Substitutions in a nanobody directed at a Sphingobium Roadblock/LAMTOR2 domain-containing protein

Target sequence: MSDVKGASNNAVEMMDGAVCHFMGSGMVAITSIDDEGASQAAVMGADVMGAAVNAYRAGSGDGSVGAWSYRFMGGDVIALVNREVAHSSAVVTVGDLEQALAEAA

Starting nanobody sequence: QVQLQESGGGLVQAGGSLRLSCAGSGRTSRIVLMAWFRQAPGKEREFVSSITIGNSATVYRDSVKGRFTIARDNAANAVYLQMNSLKPEDTAVYYCAAILVREKESYWGQGTQVTVSS

Backbone model:
């Protein structure tokens, strides 16, 4: 059984057709389509998502973890942007991140 | 649906090099990310490296940074993993995976064995 057609139980749908894939080893890939219609992937440690959620719940505002910035875009929407890699970003809700973190645990 | 075929594995002495290849076929136009994983006996599968297809952005696990390089072939739906300065701890079955935009499914190859002898 060598050809695995993965119906992956290790993925969670997020806003606007974004999908979070759990890659193991504390890594996730959030795939999406940007405003220009281009496909993109944000590959990050789960700790980046956790930091963004914690900042939202604490009301502490925008921040960063390593090369990643998280910015609150209004309401419960968060932009995750890699400052060192072009086109490495995701726009998601707090609820999306919380669900992804719970599924990763 | 996408099919992935890995090749290039084998036996190599510590300090040596191998180049793994992964070729995609089928409906490959929606692939947004290709990645390498590995699994050693008795261990959980672990992420090794990834490349985003549109912008060629790369990510590596810390333990392989500077030794492994992922790259894509511009003329094909193929990616390569150049593995240099190999260590016995790199011994594993290496798997190629593809992630398509807007899909929860990921697609995996059969794996190729890499064995690094001391």
């Amino acid at each position: 059984m060598s050809d695995v057609k993965g119906a992956s139980n290790n993925a969670v749908e997020m806003m606007d057709g974004a999908v979070c894939h759990f890659m193991g080893s504390g890594m996730v890939a959030i795939t999406s389509i940007d405003d220009e219609g281009a496909s993109q992937a944000a590959v990050m440690g789960a700790d980046v998502m956790g930091a963004a959620v914690n900042a939202y719940r604490a009301g502490s505002g925008d921040g960063s973890v390593g090369a990643w910035s998280y910015r609150f875009m209004g309401g419960d929407v968060i932009a995750l942007v890699n400052r060192e890699v072009a086109h490495s970003s995701a726009v998601v809700t707090v609820g999306d991140l919380e669900q992804a973190l719970a599924e990763a645990a | 649906q996408v099919q992935l075929q890995e090749s290039g594995g084998g036996l190599v002495q510590a300090g040596g090099s191998l180049r793994l290849s992964c070729a995609g076929s089928g409906r490959t136009s929606r692939i947004v990310l290709m990645a390498w994983f590995r699994q050693a006996p008795g261990k959980e599968r672990e992420f090794v490296s990834s490349i985003t297809i549109g912008n060629s952005a790369t990510v590596y696990r810390d333990s392989v940074k500077g030794r492994f390089t992922i790259a894509r072939d511009n003329a094909a739906n193929a990616v390569y993993l150049q593995m240099n300065s190999l260590k016995p701890e790199d011994t594993a079955v290496y798997y190629c995976a593809a992630i398509l935009v807007r899909e929860k499914e990921s697609y995996w190859g059969q794996g190729t064995q890499v064995t690094v002898s001391s």

The site on this Roadblock/LAMTOR2 domain-containing protein is a set of strands bordered by loops. The binder's framework residues F37 and F47 cover target M23, its CDR1 rests against target T31 and S39 to A41, and its CDR2 reaches target V43 and A86. CDR3 contacts include target H21, S32 and I33.

Residues are numbered sequentially along each chain, not by an antibody scheme. All structures and binding outcomes are computational predictions rather than experimental measurements. Each variant is made from the baseline, the best design so far, which is initially the starting nanobody.

1. The variant with V to I at position 59 and L to V at position 100 is predicted to bind less strongly than the baseline. Binder V59 lies against target V43, while binder L100 only grazes target T31. The variant cannot be placed reliably on the target, so contacts do not explain the cost of these conservative substitutions.

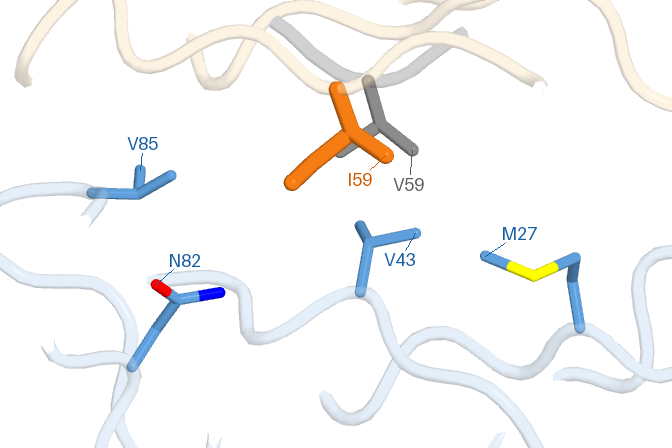
V to I at binder position 59, with the old side chain gray, the new one orange, and target M27, V43, N82 and V85 blue. The close-ups each come from a single predicted structure, whose polar contacts are dashed; the text follows the consensus of the predictions, so the two can differ.

2. With V to A at position 32 and Y to W at position 107, the binder is expected to grip more loosely than the baseline. Alanine keeps valine's contact with target T31 but loses target S39 and Q40. Tryptophan trades a glancing contact with target V4 for packing against target A7, which may not make up for the lost CDR1 coverage.

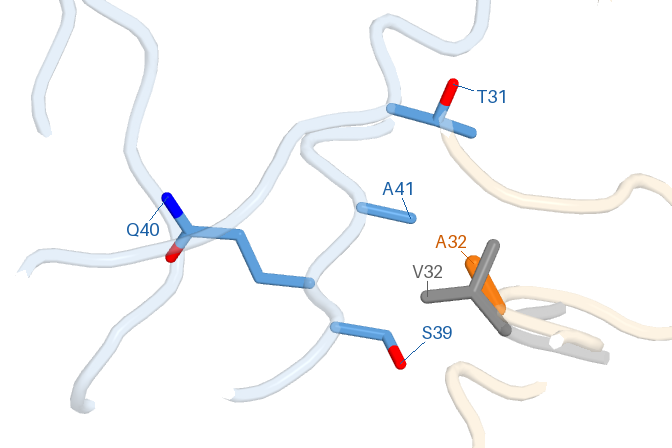
V to A at binder position 32, with target T31, S39, Q40 and A41.

3. G to S at position 54 and L to Y at position 100 make the binder superior to the baseline in predicted binding. Where glycine has no steady contact, serine hydrogen-bonds to the backbone of target S39. Tyrosine, like leucine, only brushes target T31, and binder L33 loses target A41. The new bond may help, but neither substitution is tested alone. Both are carried forward.

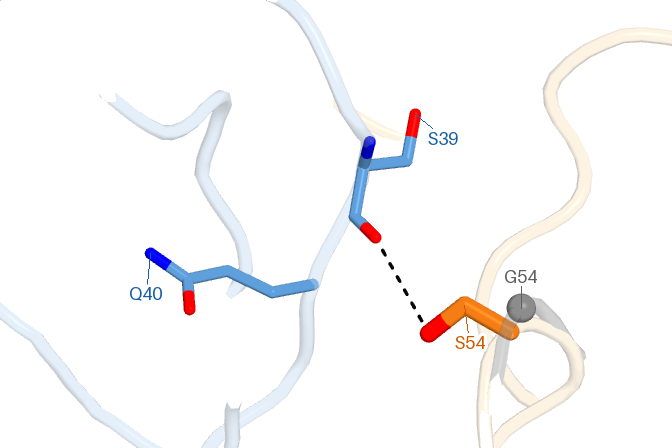
G to S at binder position 54, with target S39 and Q40.

4. Following N to L at position 55 and S to G at position 106, computed affinity decreases. Leucine rests against target A86 and H87 but cannot replace asparagine's hydrogen bond to the A86 backbone. Glycine keeps the backbone pairing with target S8 while losing serine's additional bond to it, and binder S54 releases target S39. Lost polar contacts plausibly outweigh the added packing.

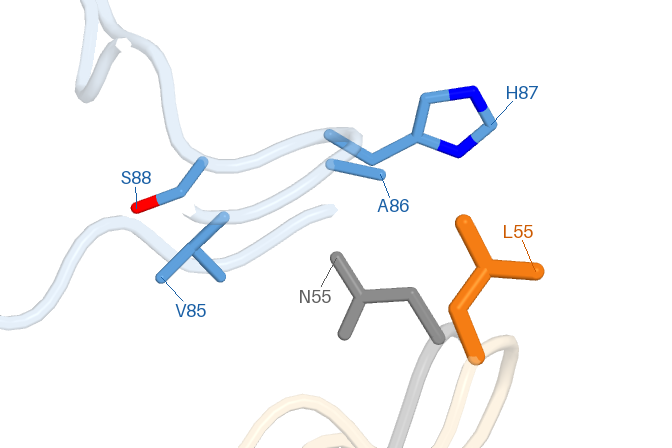
N to L at binder position 55, with target V85, A86, H87 and S88.

5. Swapping I to P at position 99 and Y to W at position 100 gives a much weaker predicted binder. Proline retains isoleucine's contact with target H21 but not with target M23. Binder W100 gains backbone hydrogen bonds to target H21 and T31, and binder S106 also bonds to that histidine. Proline's restricted backbone may distort CDR3 more than these bonds can offset.

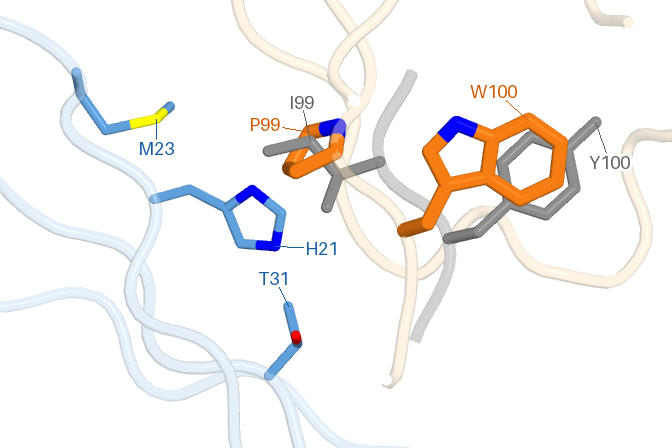
I to P at binder position 99 and Y to W at 100, with target H21, M23 and T31.

6. The variant with A to T at position 35 and T to W at position 52 is predicted to bind more strongly. Binder T52 hardly reaches target A41, whereas W52 packs against target A41, V43, V85, H87 and S88 and hydrogen-bonds to the backbones of A41 and H87. Binder S54 switches its bond from target S39 to H87, while position 35 stays marginal to target M23. The large indole, bridging strand and loop, is the likelier source of the gain, although it is not isolated. Both substitutions enter the baseline.

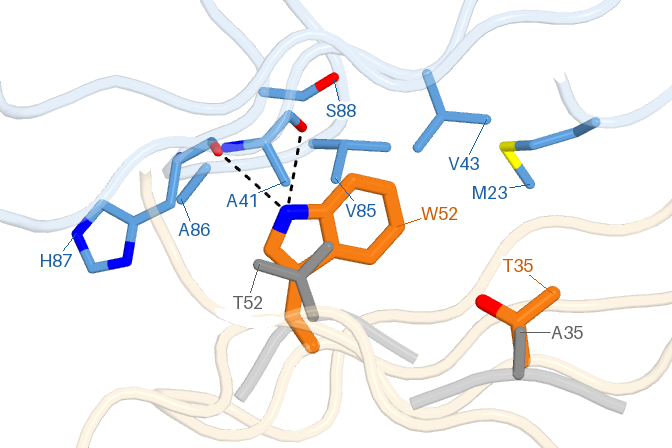
T to W at binder position 52 and A to T at 35, with target M23, A41, V43 and V85 to S88.

7. Once T to R at position 35 and V to P at position 101 are made, the modelled grip is far looser. In the baseline, binder T35 skims target M23 and binder V101 contacts target T31, S32 and S39. No dependable pose emerges for the variant, so crowding by arginine or loop strain from proline remains conjecture.

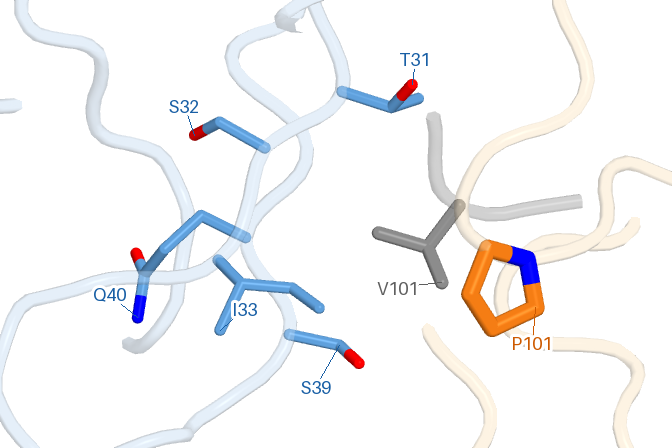
V to P at binder position 101, laid onto the baseline pose, with target T31, S32, I33, S39 and Q40.

8. Y to E at position 100 and Y to R at position 107 leave the binder far inferior in predicted binding. Position 100 stays at the fringe of target H21 and T31, and arginine loses tyrosine's packing against target G6. Binder W52 also stops packing against target H87. Replacing both aromatic rings with charges may unsettle CDR3 and shift the wider interface.

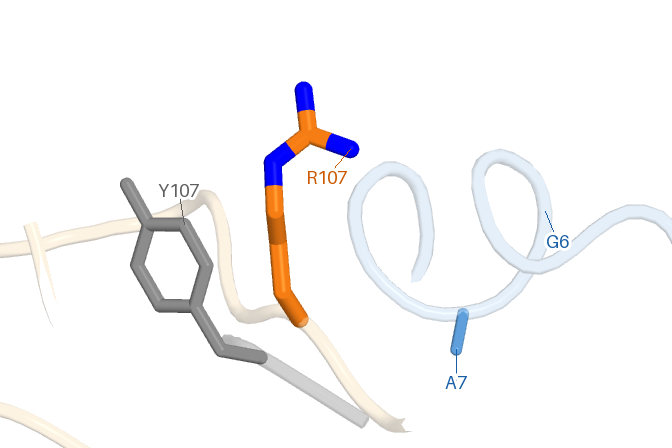
Y to R at binder position 107, with target G6 and A7.

9. After A to V at position 57 and S to T at position 106, predicted affinity falls sharply. Valine firms up alanine's slight contact with target V85, while threonine bonds to target H21 in place of serine's backbone pairing with target S8. Binder W52 loses its hold on target H87 and S88, a disturbance that may outweigh the local gains.

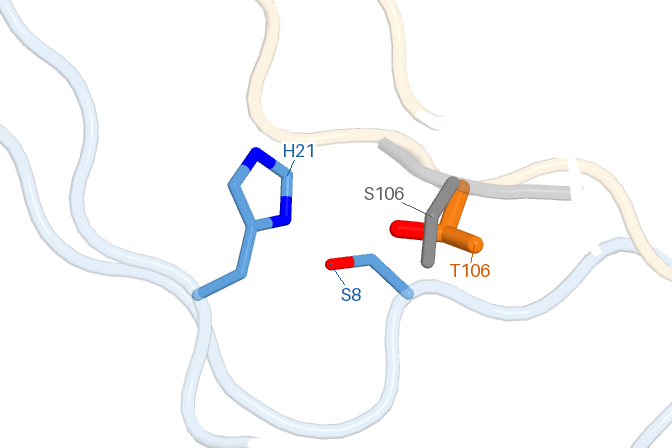
S to T at binder position 106, with target S8 and H21.

10. Exchanging Y to A at position 100 and E to D at position 103 yields a much weaker computed binder. Local contacts do not explain this: position 100 remains peripheral, and position 103 keeps its backbone bond to target H21. The effect may be indirect, since binder R102 loses target T31 and S32, and binder W52 its packing against target H87.

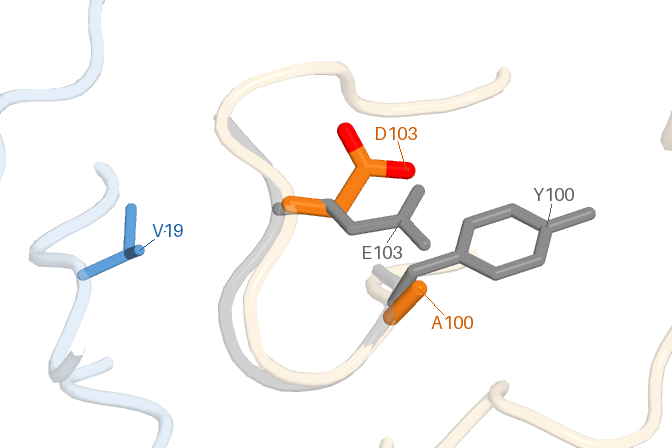
E to D at binder position 103 and Y to A at 100, with target V19.

11. The variant with Y to W at position 100 and S to D at position 106 is expected to bind far less strongly. The larger ring still only grazes target H21 and T31, and aspartate exchanges the backbone pairing with target S8 for a bond to target H21. Binder V32, F37 and W52 lose packing against target T31, M23 and H87, respectively, suggesting a poorer fit across the site.

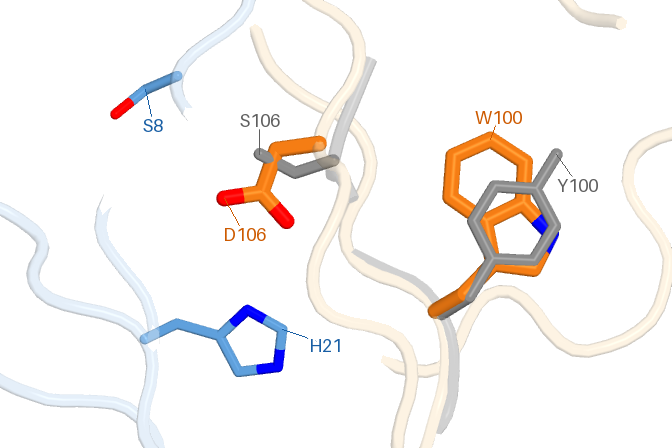
S to D at binder position 106 and Y to W at 100, with target S8 and H21.

12. With W to T at position 52 and Y to L at position 100, both reversions, the binder is predicted to hold the target more loosely. Threonine retains only packing against target A41, giving up tryptophan's hydrogen bonds and its reach to target V43, V85, H87 and S88. Leucine makes no steady contact. This supports a role for the indole, although position 100 may share the responsibility.

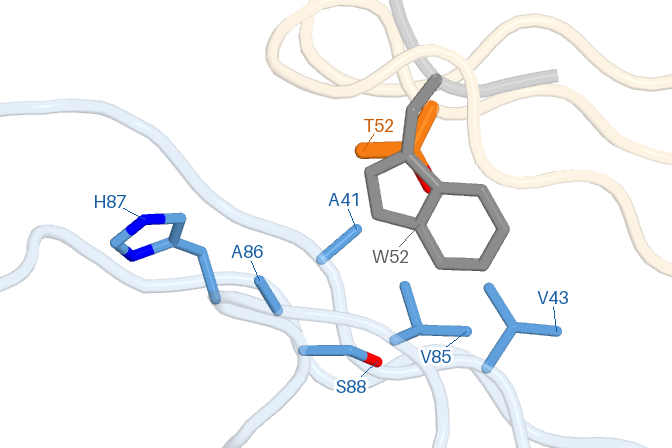
W to T at binder position 52, with target A41, V43 and V85 to S88.

13. E to F at position 103 and E to H at position 105 make the binder inferior in modelled binding. The backbone bond from position 103 to target H21 survives, while position 105 moves from target A7 to N9. Removing the negative charges could matter, but the contacts offer no clear cause.

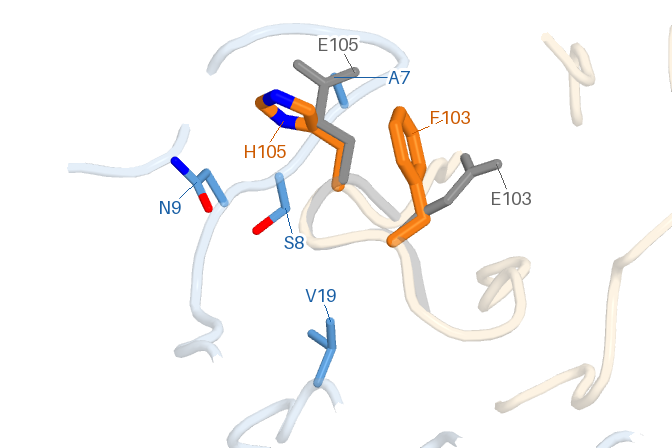
E to F at binder position 103 and E to H at 105, with target A7, S8, N9 and V19.

14. Following L to R at position 33 and Y to N at position 107, computed affinity decreases greatly. In the baseline, binder L33 sits against target A41 and V43, and binder Y107 against target G6. The variant's placement is too uncertain to assign contacts, but burying arginine's charge against that nonpolar patch would probably be costly.

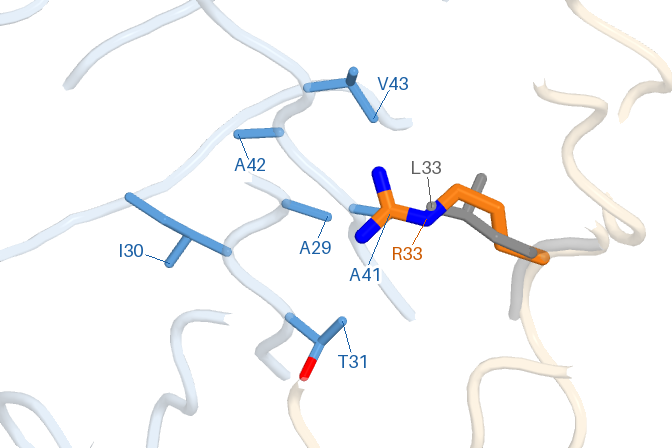
L to R at binder position 33, laid onto the baseline pose, with target A29 to T31 and A41 to V43.

15. Swapping V to Y at position 32 and Y to N at position 100 produces a far weaker predicted binder. Binder V32 fits against target T31, S39 and A41, while binder Y100 lightly touches target H21 and T31. Tyrosine may be too bulky for valine's place, but there is no trustworthy pose in which to check this.

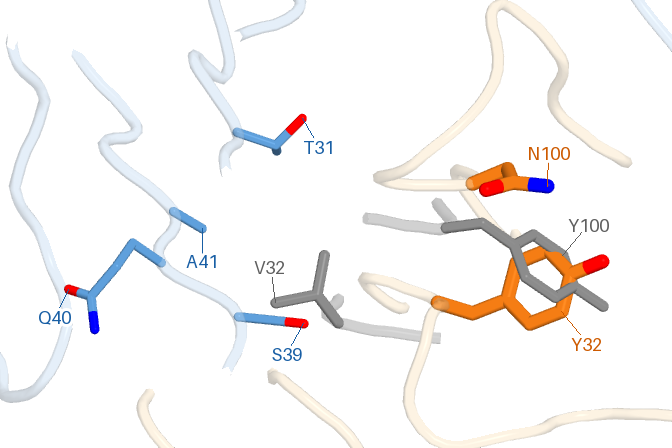
V to Y at binder position 32 and Y to N at 100, with target T31, S39, Q40 and A41.

16. The variant with S to V at position 106 and Y to D at position 107 is predicted to bind more strongly. Valine gives up the backbone pairing with target S8 and only brushes target H21, while aspartate loses tyrosine's contact with target G6. Binder K104 gains target V12 and loses V19. These changes do not readily explain the gain, but they suggest that the target S8 and G6 contacts are dispensable. Both substitutions are carried forward.

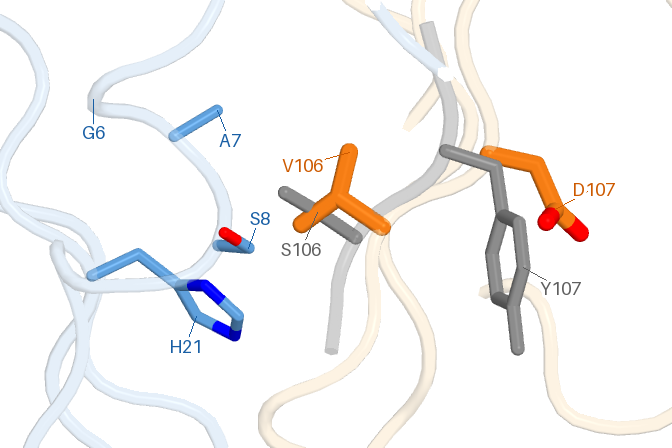
S to V at binder position 106 and Y to D at 107, with target G6, A7, S8 and H21.

17. Once V to T at position 32 and S to N at position 54 are made, the expected grip is looser. Threonine resembles valine in shape but is more polar, and it keeps target T31 while losing S39 and A41. Asparagine merely skims target S39, and binder positions 52 and 54 both lose their hydrogen bonds to target H87. Either set of losses could account for the decline.

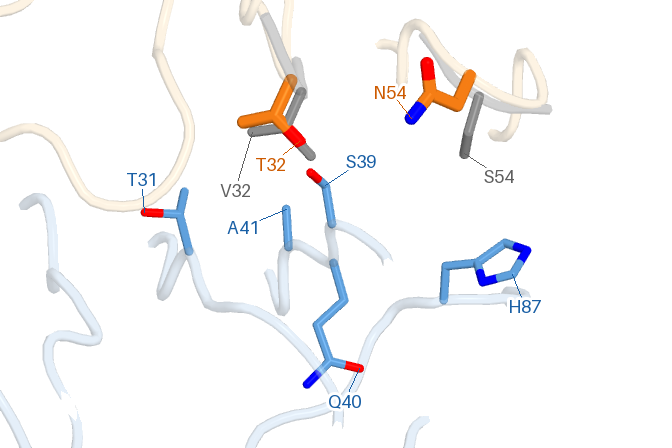
V to T at binder position 32 and S to N at 54, with target T31, S39 to A41 and H87.

18. L to V at position 33 and W to L at position 52 leave the binder inferior in predicted binding. Position 33 shifts from target A41 to V43. Binder L52 contacts only target A41, without tryptophan's hydrogen bonds or its packing against the target loop, and binder S54 releases target H87. Hydrophobicity alone appears insufficient at position 52.

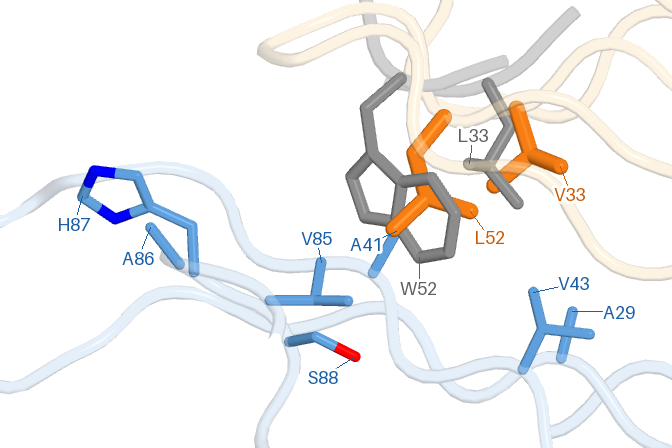
W to L at binder position 52 and L to V at 33, with target A29, A41, V43 and V85 to S88.

19. After T to S at position 35 and Y to N at position 100, modelled affinity drops steeply. Position 35 remains marginal to target M23, and position 100 to target H21 and T31, so direct contacts explain little. Binder R102 loses target G17 and S32, and binder S54 its bond to target H87, consistent with tyrosine supporting the interface indirectly.

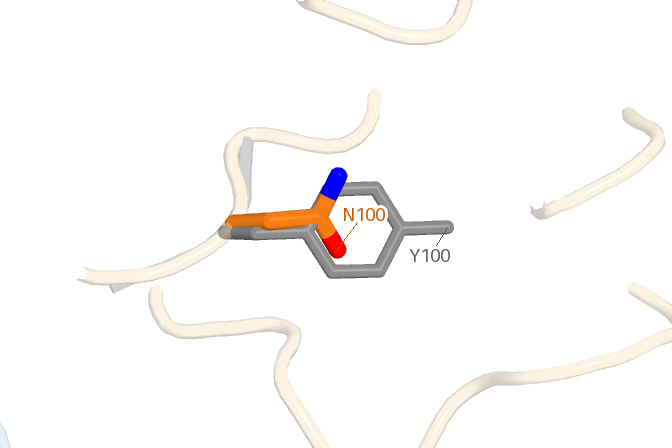
Y to N at binder position 100, with no target residue near enough to be drawn.

The best design is variant 16, which has a confidently modelled interface and is predicted to bind far better than the starting nanobody. It carries A to T at position 35, T to W at 52, G to S at 54, L to Y at 100, S to V at 106 and Y to D at 107.

Final sequence: QVQLQESGGGLVQAGGSLRLSCAGSGRTSRIVLMTWFRQAPGKEREFVSSIWISNSATVYRDSVKGRFTIARDNAANAVYLQMNSLKPEDTAVYYCAAIYVREKEVDWGQGTQVTVSS

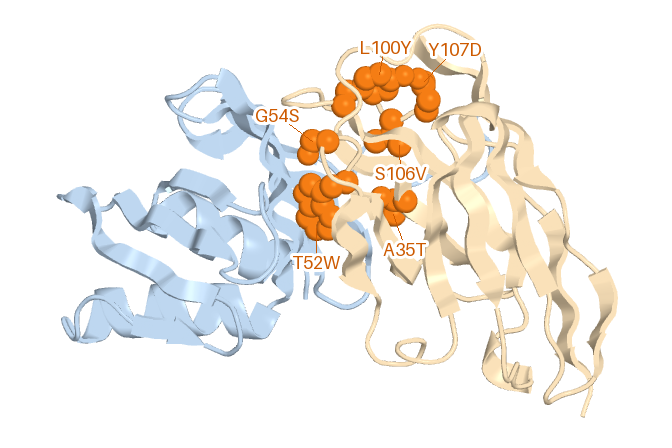
The final complex, with the target pale blue, the binder pale orange and side chains that differ from the start as orange spheres.

For this target, the predictions favor a large aromatic hydrogen-bond donor at binder position 52, where tryptophan spans target A41, V43 and the V85 to S88 loop. Beside it, small polar binder residues S54 and N55 bond to target H87 and A86. Compact nonpolar side chains suit binder positions 32, 33, 59, 99 and 101, which face the target strands, while binder F37 and F47 cover target M23. Binder R102 and E103 add backbone bonds to target T31 and H21. The predictions also favor tyrosine at position 100 and the pairing of valine at 106 with aspartate at 107, despite their scant direct contact.

They disfavor proline at binder positions 99 and 101, arginine at 33 and 35, smaller residues at 52, changes of size or polarity at 32, and threonine or aspartate at 106. Because every variant combines substitutions, these single-position preferences are inferences. Overall, the predictions favor preserving the packing across the target strands and around target H87 over adding hydrogen bonds at its expense.